The starting design was a 122-residue nanobody that sat with all three CDR loops against a nonstructural protein from unclassified Microviridae, spanning a helix and the neighbouring strands.

Target sequence: MEPQRKGIYAVRDLVADYILSGLIMENTDAPAIRAFHDALANPQSMLAQHPKDYVLLDLGEINLDTGVIIGATPIIIATGSSWLEQKERAEL

Starting nanobody: QVQLQESGGGSVQPGGSLTLSCAASGYTIYIAHMGWFRQAPGKENEGVAAINLHTGATTYADSVKGRFTISRDNAKDTVYLRMNSLKPEDTAIYYCASIARITPYGWEADYWGQGTQVTVSS

Backbone model:
């Protein structure tokens, strides 16, 4: 039986230069990016006020069987800028 | 619901060059990385090159560093693999793939193209 693992993701505020509280755990990039896009689209979230200020990072993974966390150099996997560009393309 | 279509394969002499193309269509909004994999006869599938669609950052297998270049054209939803200084050991079927996640253990491919043959022989 293969170990249960999840990616660990977080949003970085590029202006404040820190990672926002709250980690996102998902099996793959796609659902993490969806959660990030949903926050960018939600007018009640602070991300929606300045979408270009935020990026989504892959920080590593957690083994859910053992609790071991393996960190890595953060990888940008989505940006608020790209979301805005794609949103504008879809509206054409 | 992503479709990937490779093109550009063929036969060349050692030292020659080829450029592979991969056109993506369908629901690509949640893909962060795209890559190229290859499988030579009797060998296991191996990752060749990957590119981050948001930053342009690239990663290469050691066997192709300095000879192969992965690039992207986001306006056309297309990724390219320029292969220079080709060697007989580069002979393989080359597959474009979306990468579901880059992990410490390797690249997890999600959607695959049909493959395109590259043959390098004298």
């Amino acid at each position: 039986m293969e170990p249960q693992r999840k990616g660990i993701y977080a949003v970085r505020d590029l202006v404040a230069d820190y990672i926002l509280s709250g980690l996102i755990m998902e099996n793959t990039d796609a659902p993490a990016i969806r959660a990030f896009h949903d926050a960018l689209a939600n007018p009640q979230s602070m991300l929606a006020q300045h979408p270009k200020d935020y990026v989504l990072l892959d920080l590593g993974e957690i083994n859910l069987d053992t609790g071991v966390i393996i960190g890595a150099t953060p990888i940008i996997i989505a940006t608020g800028s790209s979301w805005l560009e794609q949103k504008e393309r879809a509206e054409l | 619901q992503v479709q990937l279509q490779e093109s550009g394969g063929g036969s060349v002499q050692p030292g020659g060059s080829l450029t592979l193309s991969c056109a993506a269509s369908g629901y690509t909004i949640y893909i962060a990385h795209m890559g190229w994999f290859r499988q030579a006869p009797g060998k296991e599938n191996e990752g060749v090159a990957a590119i981050n669609l948001h930053t342009g950052a690239t990663t290469y297998a050691d066997s192709v560093k300095g000879r192969f270049t992965i690039s992207r054209d986001n306006a056309k939803d297309t990724v390219y693999l320029r292969m220079n200084s080709l060697k007989p050991e580069d002979t393989a079927i080359y597959y474009c793939a979306s990468i579901a996640r880059i992990t410490p253990y390797g690249w997890e491919a999600d959607y695959w193209g049909q493959g395109t043959q590259v043959t390098v022989s004298s």

Numbering ran sequentially along each chain, with no antibody scheme. In CDR1, Y30 lay against target helix residues A30, I33, R34 and H37, and binder A32 met target I77. In CDR2, N52 hydrogen-bonded to the backbone of target I76, on which T55 rested, while H54 contacted target I77, A78 and S82. In CDR3, A100 met target T28 and the D29 backbone. Binder R101 formed salt bridges with target D58 and E61, hydrogen-bonded to Y9 and the G60 backbone, and leaned on G7. Binder P104 covered target E61 and I70, and binder Y105 met target R5.

All structures were computed, and every change in binding came from a prediction of the variant's interface, with nothing measured. Each step made substitutions in the incumbent, the best binder up to that point, and was judged against it.

The predictions suggested that I99V+P104G hindered recognition of the target. Position 99 only grazed target D29 either way, but glycine gave up the proline's contacts with target E61 and I70 and may have loosened the loop. Binder Y105 also left target R5, while I29 reached target Q86.

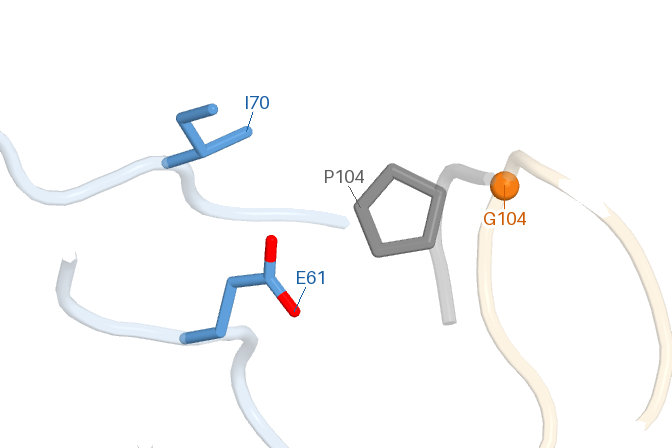
P104G beside target E61 and I70, with the old side chain gray, the new residue orange and target residues blue. In every panel, a dashed line is a polar contact in that particular model; the discussion ignores those that don't recur across predictions.

Under H33K+P104A, predicted affinity went down sharply. Binder K33 and R101 gained salt bridges to target D29, but R101 lost target E61 and G7, and A104 scarcely reached E61. The new charge pairs apparently could not repay the disturbance in CDR3.

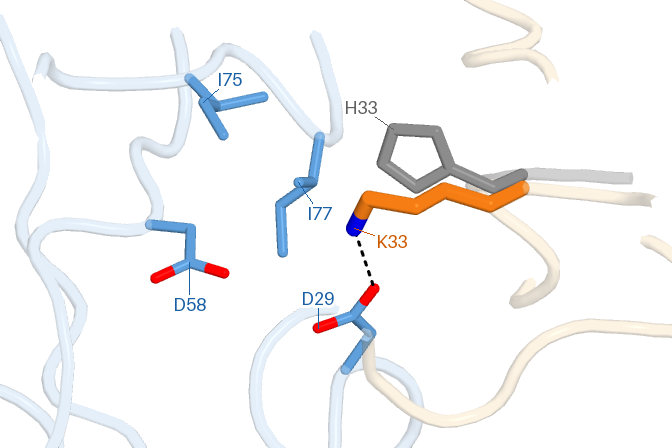
H33K among target D29, D58, I75 and I77.

The binder was next modified through Y30S+R101N, and its computed affinity fell steeply. Both the aromatic ring on the target helix and the charge facing target D58 and E61 were removed. The variant could not be placed reliably, so its contacts were unknown.

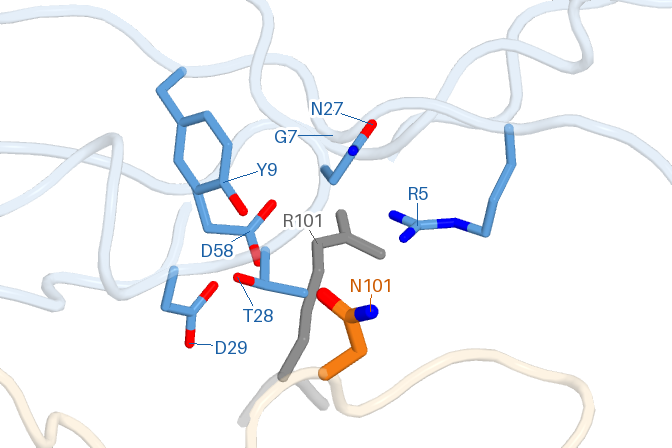
R101N near target Y9, D29 and D58.

Y30N+R101L left the modelled hold on the target far looser than the incumbent's. Again no dependable pose emerged. Asparagine lacks tyrosine's broad packing face and leucine cannot pair with acids, so either loss could have been responsible.

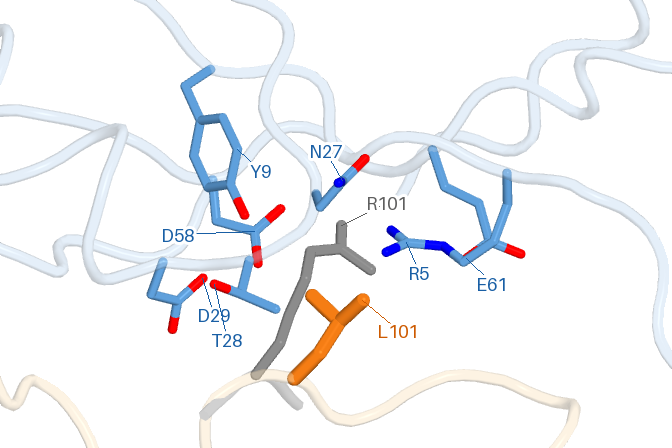
R101L near target Y9, D58 and E61.

In the next step, A32S+I99V rendered the binder about as sticky as before in the prediction, and the incumbent stayed. S32 kept its contact with target I77 and added a hydrogen bond to target D29, from which V99 drew away. Binder I102 gained target I75 as Y105 lost target R5. This tolerance of I99V pointed to P104G as the likelier cost in the first step.

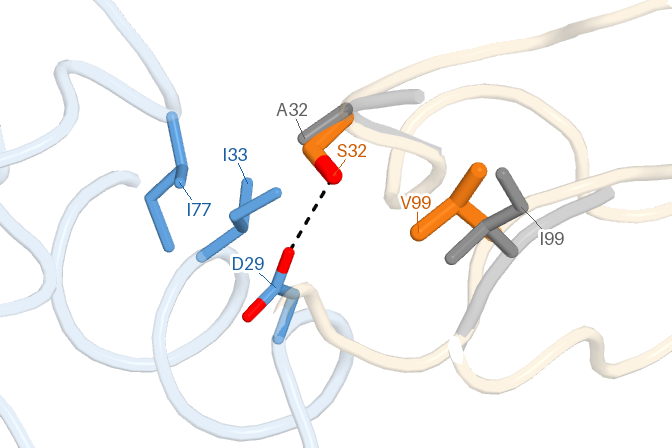
A32S+I99V with target D29, I33 and I77.

Modelling suggested that H33Y+Y105T hindered recognition. Y33 settled against target I77, but T105 did not reach target R5, and binder R101 slipped off target G7. The R5 contact had just been lost without net harm, so the contacts did not clearly explain this decline.

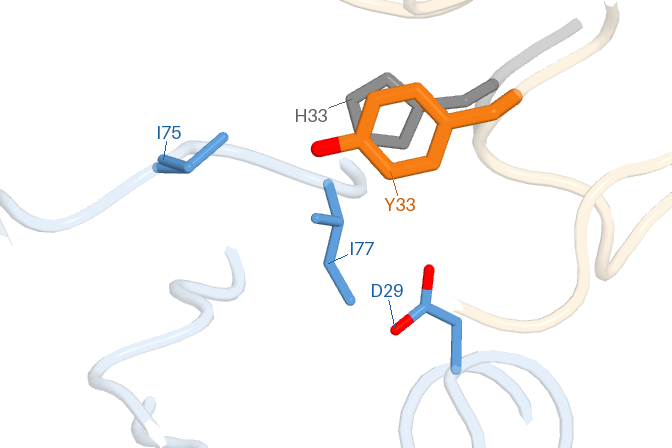
H33Y beside target D29, I75 and I77.

Under A32V+Y105S, expected affinity went far down, and the binder's placement became uncertain. Alanine and serine had both fitted against target I77, so branched valine may have crowded that spot, although the loss of the Y105 ring could also have contributed.

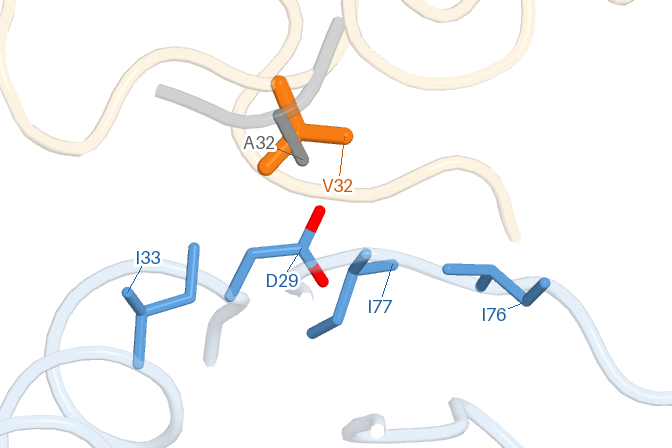
A32V among target D29, I33, I76 and I77.

With A32V+R101Y, the binder's predicted affinity fell heavily. There was no trustworthy pose to inspect. The pair repeated the possible crowding at binder position 32 and put a neutral ring where arginine had met the target's acids.

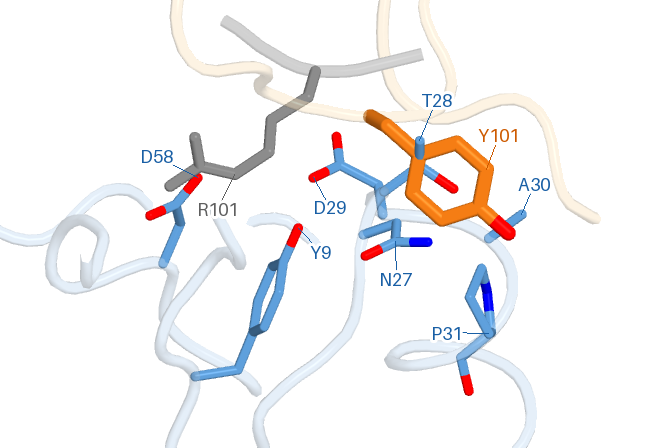
R101Y, with the variant laid onto the earlier pose, near target Y9, D29 and D58.

R101I+P104L left the computed hold much looser, also without a reliable pose. Isoleucine could supply none of the arginine's polar side-chain bonds, and leucine lacked the proline ring that had rested on target E61 and I70.

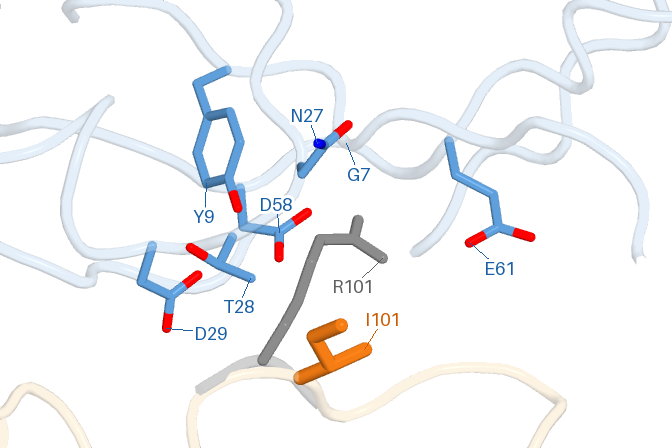
R101I, with the variant laid onto the earlier pose, near target Y9, D58 and E61.

R101S+I102L rendered the binder far less sticky in the prediction. Here the contacts could be read: S101 merely brushed target D29, while L102 stayed as marginal to target D58 as isoleucine had been. Losing the arginine's network was the likely cause, and a new contact between binder I29 and target Q86 did not offset it.

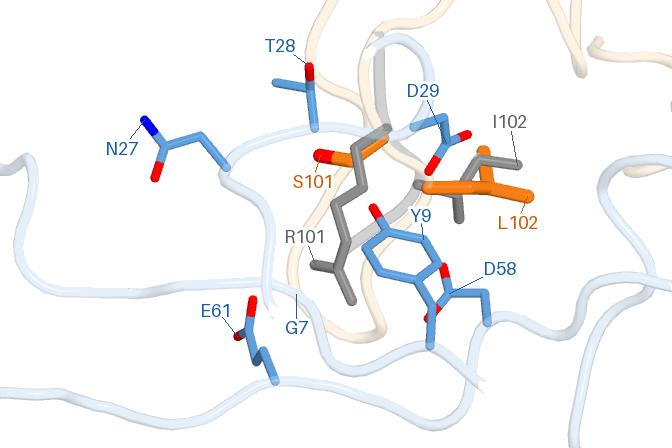
R101S+I102L with target Y9, D29, D58 and E61.

The predictions suggested that I29F+H54Y had little effect on recognition, so the starting design remained the incumbent. F29 rested on target Q86. Y54 lay across target I77, A78 and S82 but lacked histidine's hydrogen bonds to S82 and the I77 backbone. Added packing may have balanced those bonds, or they may have been worth little.

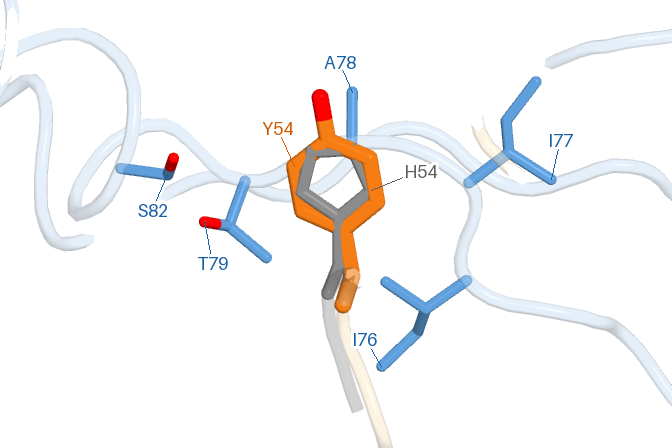
H54Y against target I77, A78 and S82.

Under I29V+I102R, predicted affinity went up, and this variant became the incumbent. Where isoleucine had hardly reached target D58, R102 formed a salt bridge with it, hydrogen-bonded to the backbones of target D58 and T73, and lay along target I75, as did binder W107. Binder R101 released target G7, Y9 and D58, kept E61, and engaged T28 and the N27 backbone. The arginines thus divided the acids between them. V29 remained peripheral, making R102 the probable source of the gain, though it was not tested alone.

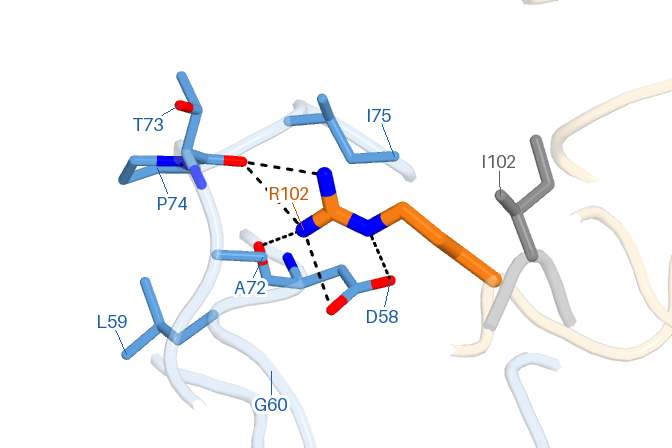
I102R among target D58, T73 and I75.

The new incumbent was modified through A100M+R101L, and its computed affinity fell sharply. The pose shifted, with M100 against target T28 and D29 and L101 nearly out of contact. Binder R102 picked up target E61 but surrendered its backbone bonds and its contact with target I75, suggesting that one arginine could not do the work of both.

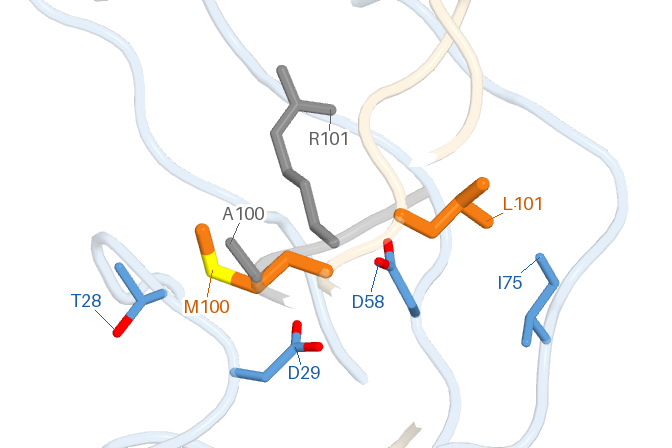
A100M+R101L, with the old binder laid onto the new pose, near target T28, D29, D58 and I75.

A100N+T103K left the predicted hold looser than the incumbent's. N100 preserved alanine's contacts with target T28 and D29, while K103 found no steady partner, although threonine had skimmed target E61. Binder W107 lost target I75, against added packing by both arginines. Extra positive charge in the loop seemed not to be enough in itself.

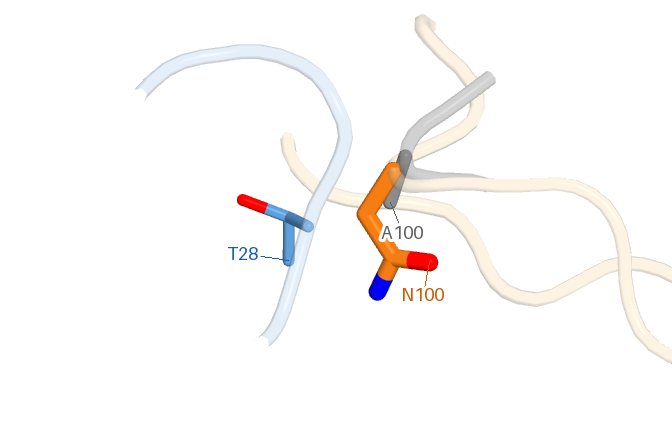
A100N beside target T28.

In the following step, T55S+R102G rendered the modelled binder less sticky. S55, lacking threonine's methyl group, retreated from target I76, and glycine erased the R102 network. Binder R101 returned to target D58 and G60, and binder H33 bonded to target D29, which may have cushioned the loss.

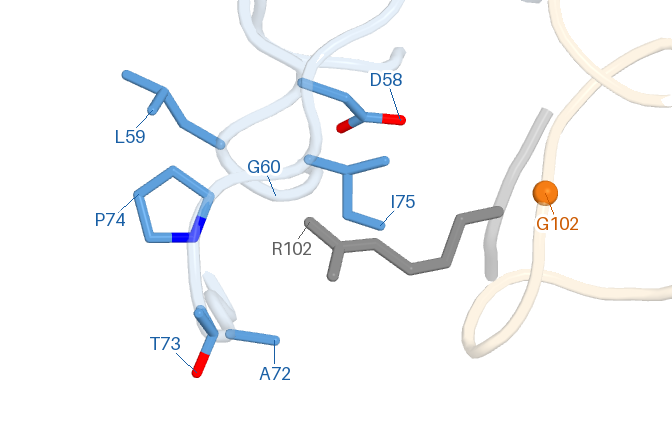
R102G near target D58, T73 and I75.

Modelling suggested that A100S+R102S greatly hindered recognition. S100 kept alanine's contacts, but S102 only grazed target D58, and binder W107 came off target I75. Serine was presumably too short to span the site that arginine had filled, and it carried no charge.

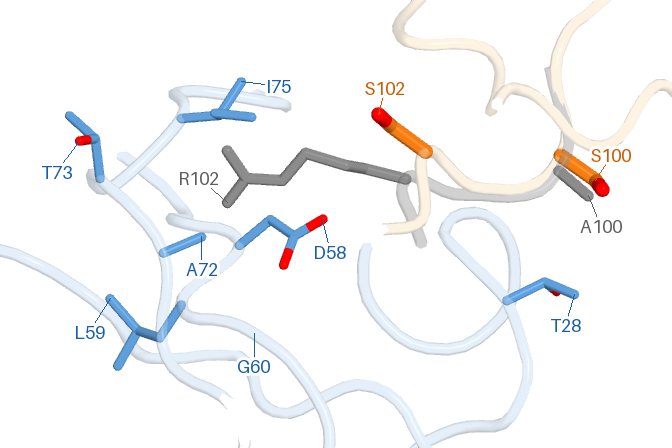
A100S+R102S with target T28, D58, T73 and I75.

Under V29I+R102W, expected affinity went down steeply. The restored I29 met target H37, but W102 made little contact with target D58, and binder P104 and W107 both lost their packing. Bulk appeared to be no replacement for arginine's polar bonds and may have displaced the loop.

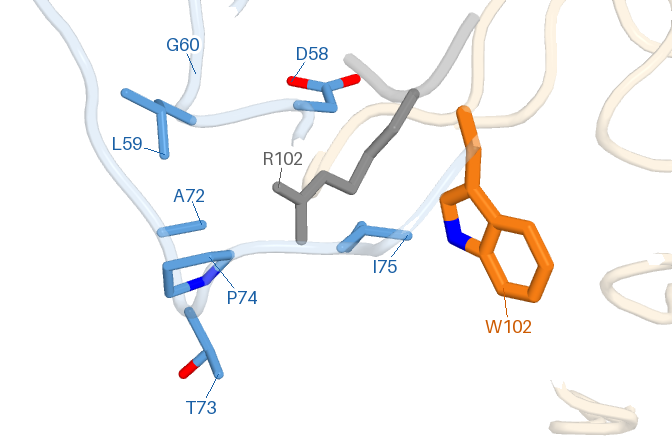
R102W near target D58, T73 and I75.

With A100G+R102K, predicted affinity fell a long way. G100 kept the backbone bond to target D29 but lost target T28. K102, despite its charge, barely reached target D58, and binder W107 left target I75. The site probably favored arginine's flat guanidinium group, which can donate hydrogen bonds in several directions, though glycine's flexibility may have added to the cost.

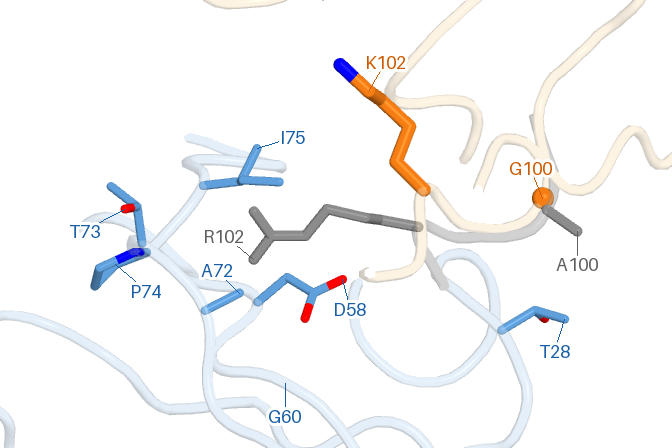
A100G+R102K with target T28, D58, T73 and I75.

V29K+H54I left the predicted hold tighter, and the variant became the incumbent. K29 stayed at the fringe near target H37 and Q86. I54 rested on target I77 alone, giving up histidine's hydrogen bonds and its contact with target A78. An aliphatic side chain may have suited I77 better, but the contacts did not account for the gain or assign it to either substitution.

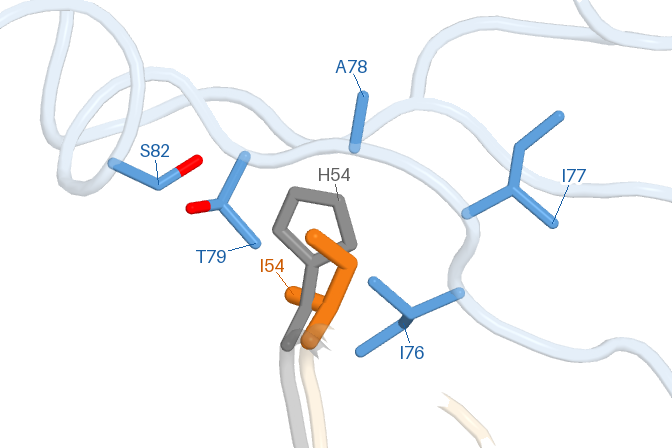
H54I beside target I77, A78 and S82.

That variant was the best overall, with a confidently modelled interface and predicted binding far better than at the start. It carried I29K+H54I+I102R, position 29 having passed through valine.

Final nanobody: QVQLQESGGGSVQPGGSLTLSCAASGYTKYIAHMGWFRQAPGKENEGVAAINLITGATTYADSVKGRFTISRDNAKDTVYLRMNSLKPEDTAIYYCASIARRTPYGWEADYWGQGTQVTVSS

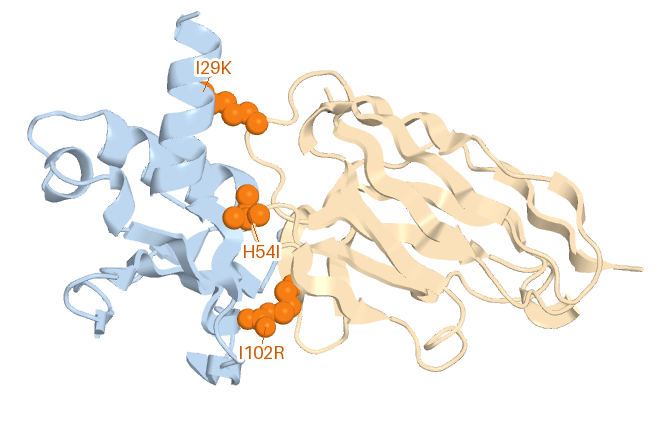
The whole final complex, with the target pale blue, the binder pale orange and the side chains that differ from the start as orange spheres.

Above all, the predictions favored arginines at binder positions 101 and 102, the first paired with target E61 and the second with target D58 and the nearby backbone. Every variant that replaced either one fared worse, even with lysine at 102, although each also carried a second substitution. Around them, the favored binder kept a small A100 on target T28, P104 on target E61 and I70, and W107 on target I75.

Outside CDR3, it kept aromatic Y30 on the target helix, a small residue at 32 and hydrophobic I54 against target I77, and N52 and T55 along target I76. Binder position 29 accepted varied side chains. The predictions argued against removing either arginine or the proline and, less certainly, against valine at 32, small residues at 30 or 105, and lysine at 33 or 103. Positive charge appeared most useful where it could reach both a target acid and the target backbone.